# Shaping a minibinder for a hemerythrin domain

The target is a hemerythrin domain-containing protein from a Deltaproteobacteria bacterium: MLDLIDTLHAQHDEIAQIVDRVNDATTRGDVESVAKELDALATAVLAHLEVEDSRLYPALTRAAERTQLEVPAKIARTYEHNMQTISIALKAFLEKYSHSFVLDDFKRDWPLVCQLLTDRIASEEQTLYPLYTSWVGGET

The starting binder has 80 residues: NIEEKKEEFRELLIEIMDAIAEAYGVELSEEEKEEMIEFIDKIVDKLVEEHEDEDFDDLLSKLIDKFSRKLRKLIKRKKQ

The two are predicted to dock like this:
């Protein structure tokens, strides 16, 4: 049974694999496969957010209560807030490319979405998840 | 006021420093802590003044990004 952080890392690996498949389909000019993989991406991102929202952030909030400091709760709020901004951009992108589209337009827009996802994943792995381990994992 | 806001951010980043160091299993020396605290003071002073009207969470996100990059470089140097 995977613990929470192992689950979140596995989800990041799945998202990265989908991104690779979008890149491959884009290089082949396979618009149908691009659309299929974008749907898979939306599904994987939503599933990932559900785990963070239901397990990660509440645990940080509870750790704040135990430490009598507000820092873990402020971190959870900050990452939640930032993800809402990213989610708006991602949803707009996915809606734009949910029907027939010009591949050159997609090739212009897609790297920006990749940057947003890559930067967020890096921040989660390098900062958020270590903080969870220290504040929540050290409580046992 | 702006000075209270700066102090709040400084305290948050110091707590984050301690937690990240613990998560990576490193003990920061007094010299390393002083280096990071000096950096914290610098980015807090600069970013809070430049973004005085910015939302707390947005500004904290910027501070965490700059701080975490610096801390990771220090930790990587220490583990060599």
């Amino acid at each position: 049974m995977l613990d929470l952080i192992d689950t979140l890392h596995a989800q990041h690996d799945e998202i990265a694999q989908i991104v690779d498949r979008v890149n491959d389909a884009t290089t082949r000019g396979d618009v149908e496969s691009v659309a299929k993989e974008l749907d898979a991406l939306a599904t994987a991102v939503l599933a990932h957010l559900e785990v963070e929202d239901s397990r990660l952030y509440p645990a940080l909030t509870r750790a704040a209560e135990r430490t009598q400091l507000e820092v873990p709760a402020k971190i959870a709020r900050t990452y939640e807030h930032n993800m809402q901004t990213i989610s708006i951009a991602l949803k707009a992108f996915l809606e734009k490319y949910s029907h027939s589209f010009v591949l050159d337009d997609f090739k212009r827009d897609w790297p920006l979405v990749c940057q947003l996802l890559t930067d967020r994943i890096a921040s989660e792995e390098q900062t958020l998840y270590p903080l969870y381990t220290s504040w929540v994992g050290g409580e046992t | 006021n702006i000075e209270e806001k700066k102090e709040e951010f400084r305290e948050l980043l110091i707590e984050i420093m301690d937690a990240i160091a613990e998560a990576y299993g490193v003990e920061l020396s007094e010299e390393e802590k002083e280096e990071m605290i000096e950096f914290i003071d610098k980015i807090v002073d600069k970013l809070v003044e430049e973004h005085e009207d910015e939302d707390f969470d947005d500004l904290l996100s910027k501070l965490i990004d700059k701080f975490s990059r610096k801390l990771r470089k220090l930790i990587k140097r220490k583990k060599q």

The site is mostly helical. Binder helix 1 lies against target V71, K74, I75, P130, L131, S134 and W135, a largely hydrophobic surface. Helix 3 meets a more polar one, including target R77, T78, H81, Q126 and T127.

All structures and binding outcomes here come from a predictive model, not from experiments. Each mutant is built on, and compared with, the best design so far, called the template. Residues belong to the binder unless marked as the target's.

## The helix faces and target Q126

F56 rests against target K74, while I64 grazes target I75, Y79 and T127. What follows from F56->W with I64->E?

Result: The mutant is less likely to bind, by the model. W56 keeps the lysine contact, E64 meets target T127, and E22 gains a hydrogen bond to target S134. A charge beside hydrophobic residues may be costly, though the two mutations are not separated.

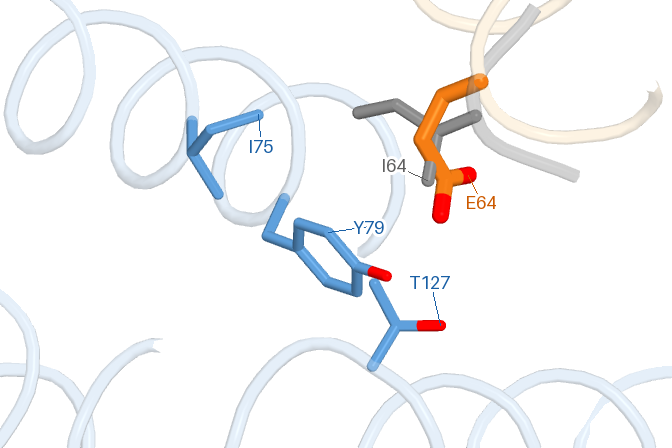
I64->E near target I75, Y79 and T127, with the old side chain gray, the new one orange and the target's residues blue. Only one of the repeated predictions is pictured each time, with dashes for its possible hydrogen bonds; a bond that most other predictions lack is treated as absent in the text.

Y24 lies on target P130. D57 forms a salt bridge with target R77 and touches target T78 and H81. How do Y24->Q and D57->G fare?

Result: Predicted binding becomes less likely, although E22 again bonds to target S134. Q24 only brushes target Q126, and G57 hardly reaches target T78. Losing either the ring contact or the salt bridge could explain this, and glycine may also loosen helix 3.

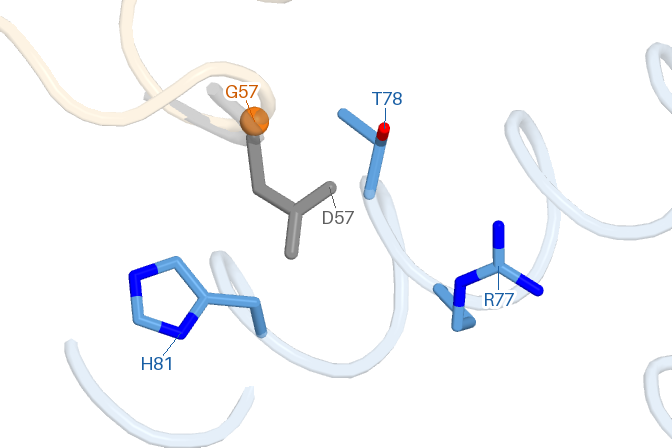
D57->G beside target R77, T78 and H81.

R72 leans on target Q126. What happens when R72->E reverses its charge?

Result: The model finds this mutant far less likely to bind and cannot place it with confidence. No contacts can be read, but a shorter, acidic side chain may suit this spot poorly.

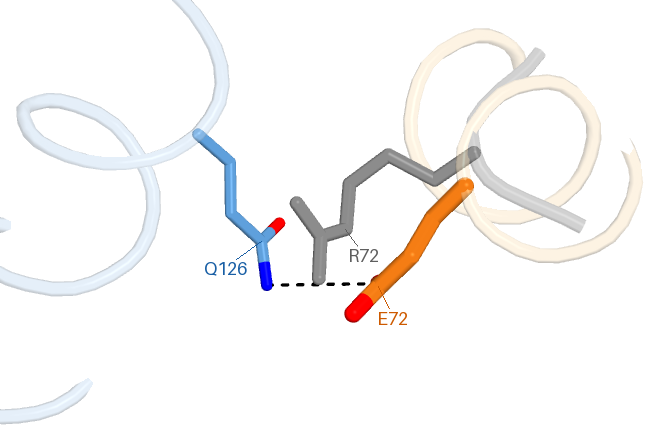
R72->E with target Q126.

I20 sits against target L131. Does moving a side-chain branch, with I20->L, matter?

Result: Binding is more likely, by the model, and this mutant becomes the template. L20 touches both target T127 and L131, while hydrogen bonds form from E22 to target S134 and from Y24 to the backbone of target Q126. Leucine's shape probably seats helix 1 better.

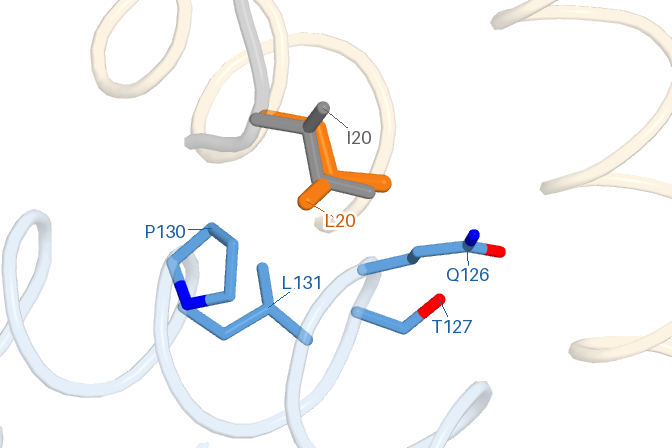
I20->L among target Q126, T127, P130 and L131.

R72 now hydrogen-bonds to target Q126 as well as lying against it. What does R72->K, which keeps the charge, do?

Result: The modelled chance of binding falls. K72 scarcely reaches target Q126, and D57 loses its packing against target R77. Positive charge alone seems insufficient; arginine's broad, flat end may be what counts.

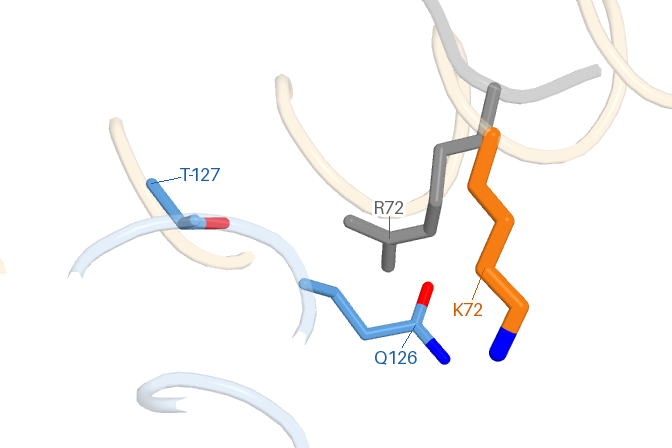
R72->K near target Q126 and T127.

L12 contacts target V71 and K74, and R72 still holds target Q126. What about L12->I together with R72->Y?

Result: This pair is far more likely to bind, by the model, and both mutations enter the template. I12 keeps the same partners, and Y72 lies on target Q126 without arginine's hydrogen bond. A flat ring may suit that glutamine, but neither mutation can be credited alone.

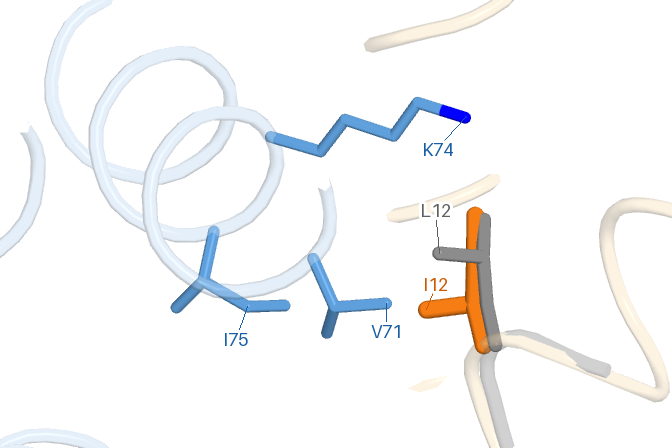
L12->I beside target V71, K74 and I75.

## Helix 1 and the start of helix 3

In this template, F56 only skims target R77. Does an opposite charge, from F56->D, make a difference?

Result: The mutant is about as likely to bind, by the model, so the template stays. D56 finds no lasting partner, and D57 stops packing against target R77. The ring at position 56 appears to contribute little.

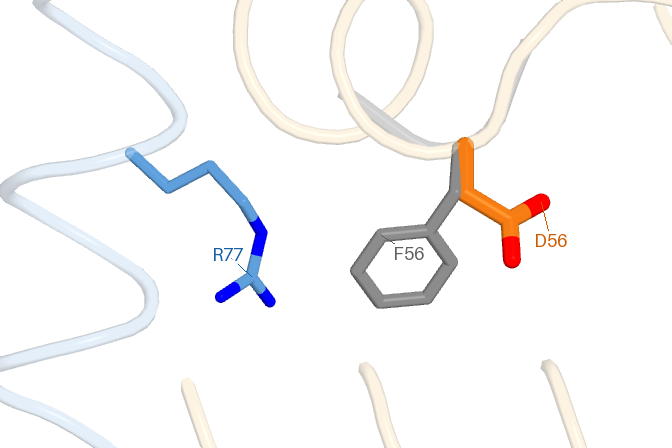
F56->D with target R77.

I16 nestles against target I75 and L131, while D55, in a loop, just reaches target H81. What comes of I16->Y and D55->T?

Result: The model rates binding less likely. Y16 keeps both partners, T55 has no stable contact, and I64 gains target T78. However, I12 leaves target V71, and A19 and E22 lose their hydrogen bonds to target S134. The bulky ring may be displacing helix 1.

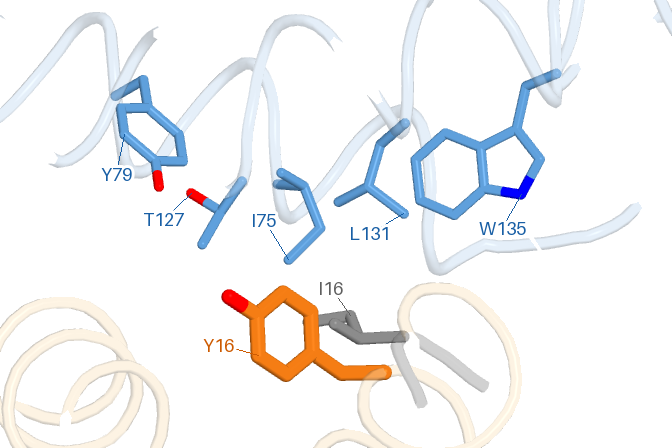
I16->Y among target I75, Y79, T127, L131 and W135.

I12 touches target V71 and K74, and E15 shares that valine. How does the binder respond to I12->M and E15->I?

Result: Its predicted likelihood of binding is essentially unchanged, and neither mutation is kept. M12 retains only target K74, while I15 covers target V71. A more hydrophobic contact at one position might offset a loss at the other.

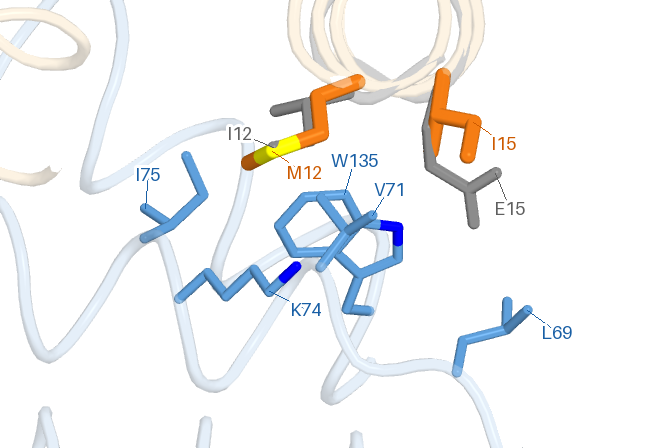
I12->M and E15->I near target L69, V71, K74, I75 and W135.

L20 spans target T127 and L131. What is the effect of L20->A?

Result: Binding becomes far less likely, according to the model. A20 makes only faint contact with target L131. Together with the isoleucine comparison, this suggests that the position needs both hydrophobic bulk and a matching shape.

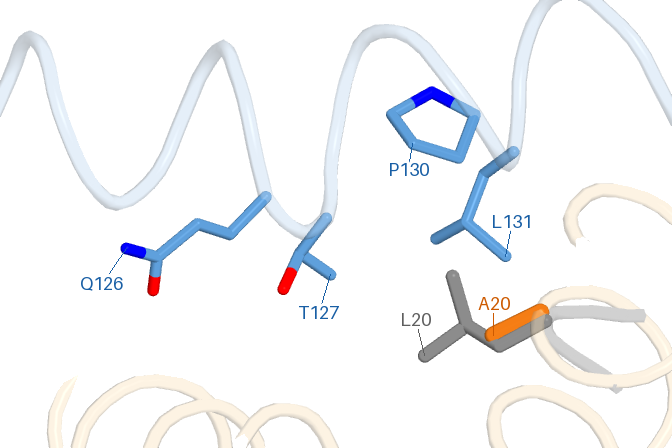
L20->A facing target Q126, T127, P130 and L131.

E22 hydrogen-bonds to target S134. Y24 bonds to the backbone of target Q126 and covers target P130. Where do E22->M and Y24->L lead?

Result: The model sees about the same chance of binding, and the template stands. M22 grazes target S134, L24 has no steady partner, and S68 loses its packing on target T127. Meanwhile, L20 reaches target P130 and Y72 takes over the backbone bond, which may compensate.

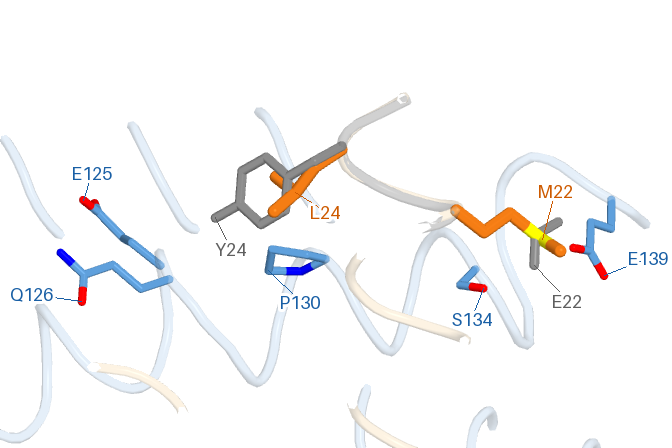
Y24->L and E22->M near target Q126, P130 and S134.

S61, within helix 3, lightly touches target T78 and N82. What does S61->P bring?

Result: This mutant is far less likely to bind, by the model, even though P61 presses against target T78. Proline lacks the backbone hydrogen that helical bonding requires, so it probably distorts the helix.

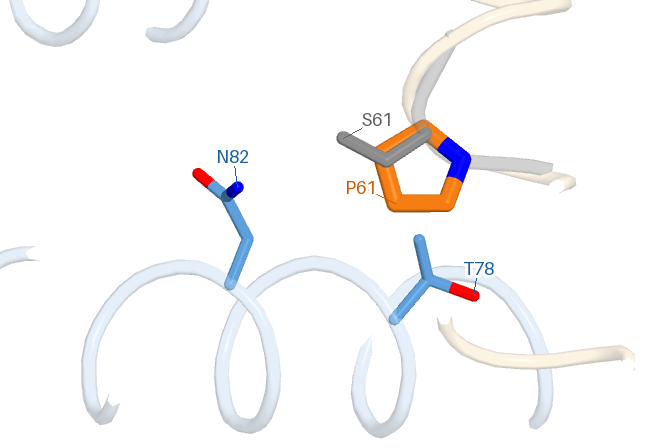
S61->P beside target T78 and N82.

A23 sits on target P130, and D55 brushes target H81. How do A23->G and D55->E compare?

Result: They make predicted binding less likely. G23 only skims target P130, T133 and S134, E55 stays marginal, and E22 adds packing against target S134. Losing alanine's methyl group and helix preference is a plausible cause, though it is not isolated.

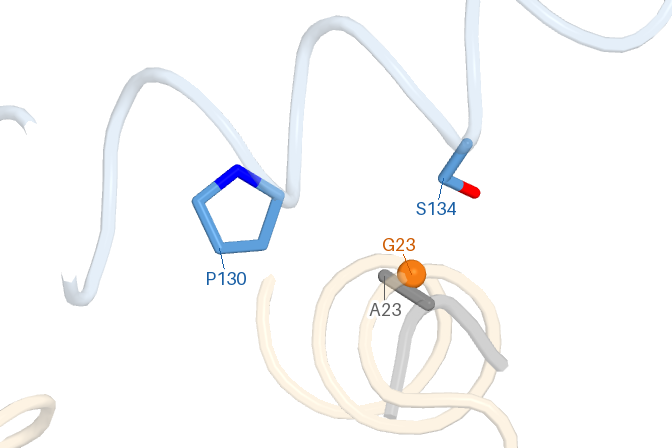
A23->G with target P130 and S134.

## Along helix 3 and around target S134

S61 has little contact with target T78 and N82, whereas S68 touches and hydrogen-bonds to target T127. What happens with S61->Q and S68->G?

Result: By the model, the mutant is more likely to bind, and it becomes the template. Q61 fits against target T78, Y79 and N82, I64 gains target Y79, and D65 bonds to target S123. G68 gives up serine's hydrogen bond. Glutamine's reach may outweigh that loss, but the gain belongs to the pair.

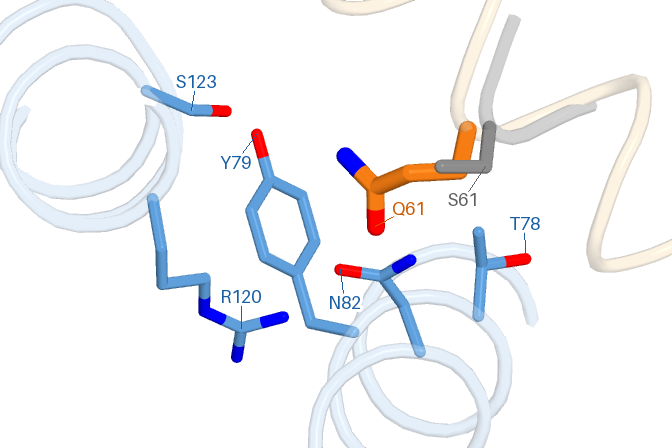
S61->Q among target T78, Y79, N82, R120 and S123.

E15 contacts target V71. A19 lies against target W135, and its backbone bonds to target S134. What do E15->S and A19->Y change?

Result: The computed likelihood of binding drops. S15 hardly meets target V71, and although Y19 stays on target W135, positions 19 and 22 both lose their bonds to target S134. Tyrosine may be too large for such a close approach.

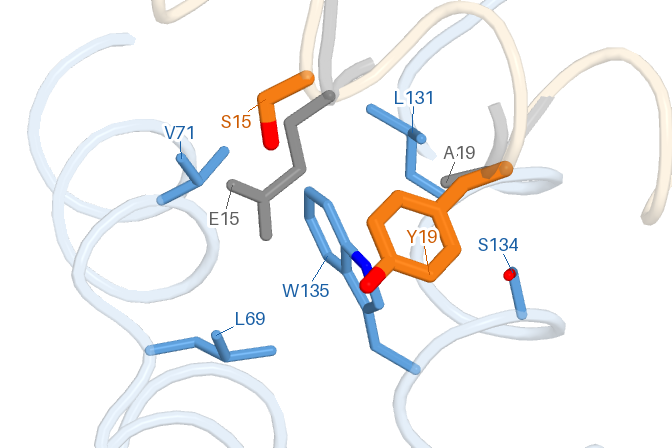
A19->Y and E15->S near target V71, S134 and W135.

D65 hydrogen-bonds to target S123, and R69 grazes target Q126. How do D65->S and R69->T turn out?

Result: The pair is less likely to bind in the prediction. S65 only brushes target S123, and T69 remains peripheral. The missing hydrogen bond is a possible cause, as is the weaker helix preference of threonine.

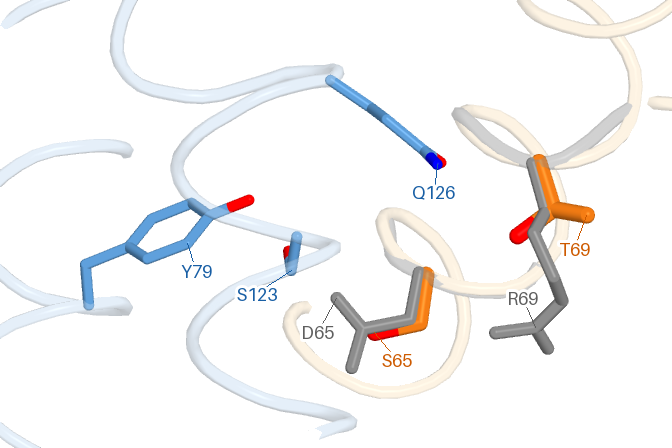
D65->S and R69->T with target Y79, S123 and Q126.

E22 still bonds to target S134, and Y24 engages target Q126 and P130. What if the mutations are E22->Y and Y24->A?

Result: Binding is about equally likely, by the model, and the template is retained. Y22 rests on target S134, while A24 makes no lasting contact. The hydrogen bonds from these two positions again seem replaceable.

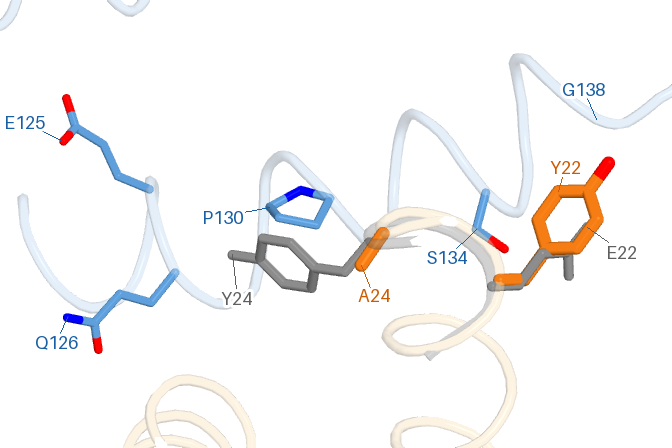
Y24->A and E22->Y near target Q126, P130 and S134.

D57 pairs with the charge of target R77, hydrogen-bonds to target T78 and touches target H81. What does D57->W do?

Result: The modelled chance of binding holds roughly level, so D57 stays. W57 spreads across target K74, R77, T78 and H81, D55 bonds to target H81, and I64 meets target T78. Broader packing apparently substitutes for the salt bridge.

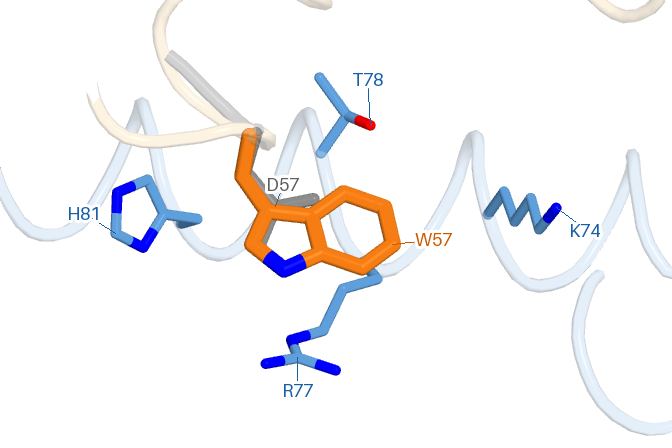
D57->W beside target K74, R77, T78 and H81.

## The whole interface

The best design carries L12->I, I20->L, S61->Q, S68->G and R72->Y. By the model, it is far more likely to bind than the starting binder, and its interface is predicted with confidence.

Its sequence is: NIEEKKEEFREILIEIMDALAEAYGVELSEEEKEEMIEFIDKIVDKLVEEHEDEDFDDLLQKLIDKFGRKLYKLIKRKKQ

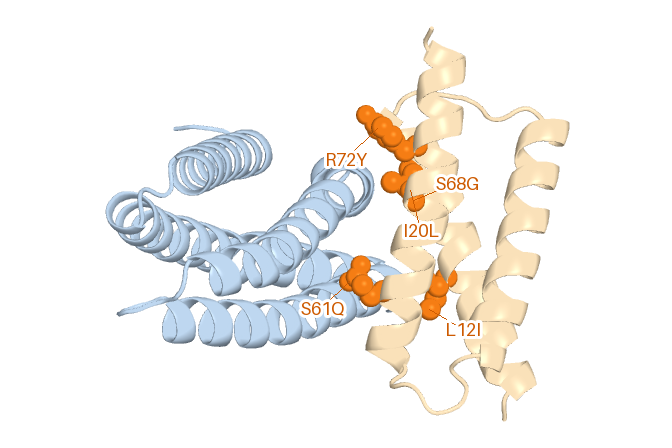
The final complex, with the target pale blue, the binder pale orange and side chains that differ from the start as orange spheres.

On helix 1, the predictions favor a closely fitted hydrophobic face. The clearest case is leucine at 20, against target T127, P130 and L131. Isoleucines at 12 and 16 cover target V71, K74 and I75, and alanines at 19 and 23 allow a close approach, though the evidence for these four comes from paired mutations.

On helix 3, they favor glutamine at 61 reaching target T78, Y79 and N82, and tyrosine at 72 against target Q126, each introduced alongside another mutation. Paired results also point to a hydrophobic residue at 64 and a hydrogen-bond partner for target S123 at 65. Position 57 accepts either aspartate's salt bridge or tryptophan's broad packing, while 22, 24 and 56 tolerate some variety.

The predictions argue most strongly against alanine at 20, proline at 61 and glutamate at 72. Lysine at 72 is also disfavored, as are, less certainly, bulky rings at 16 or 19, glycine at 23 or 57, and a negative charge at 64.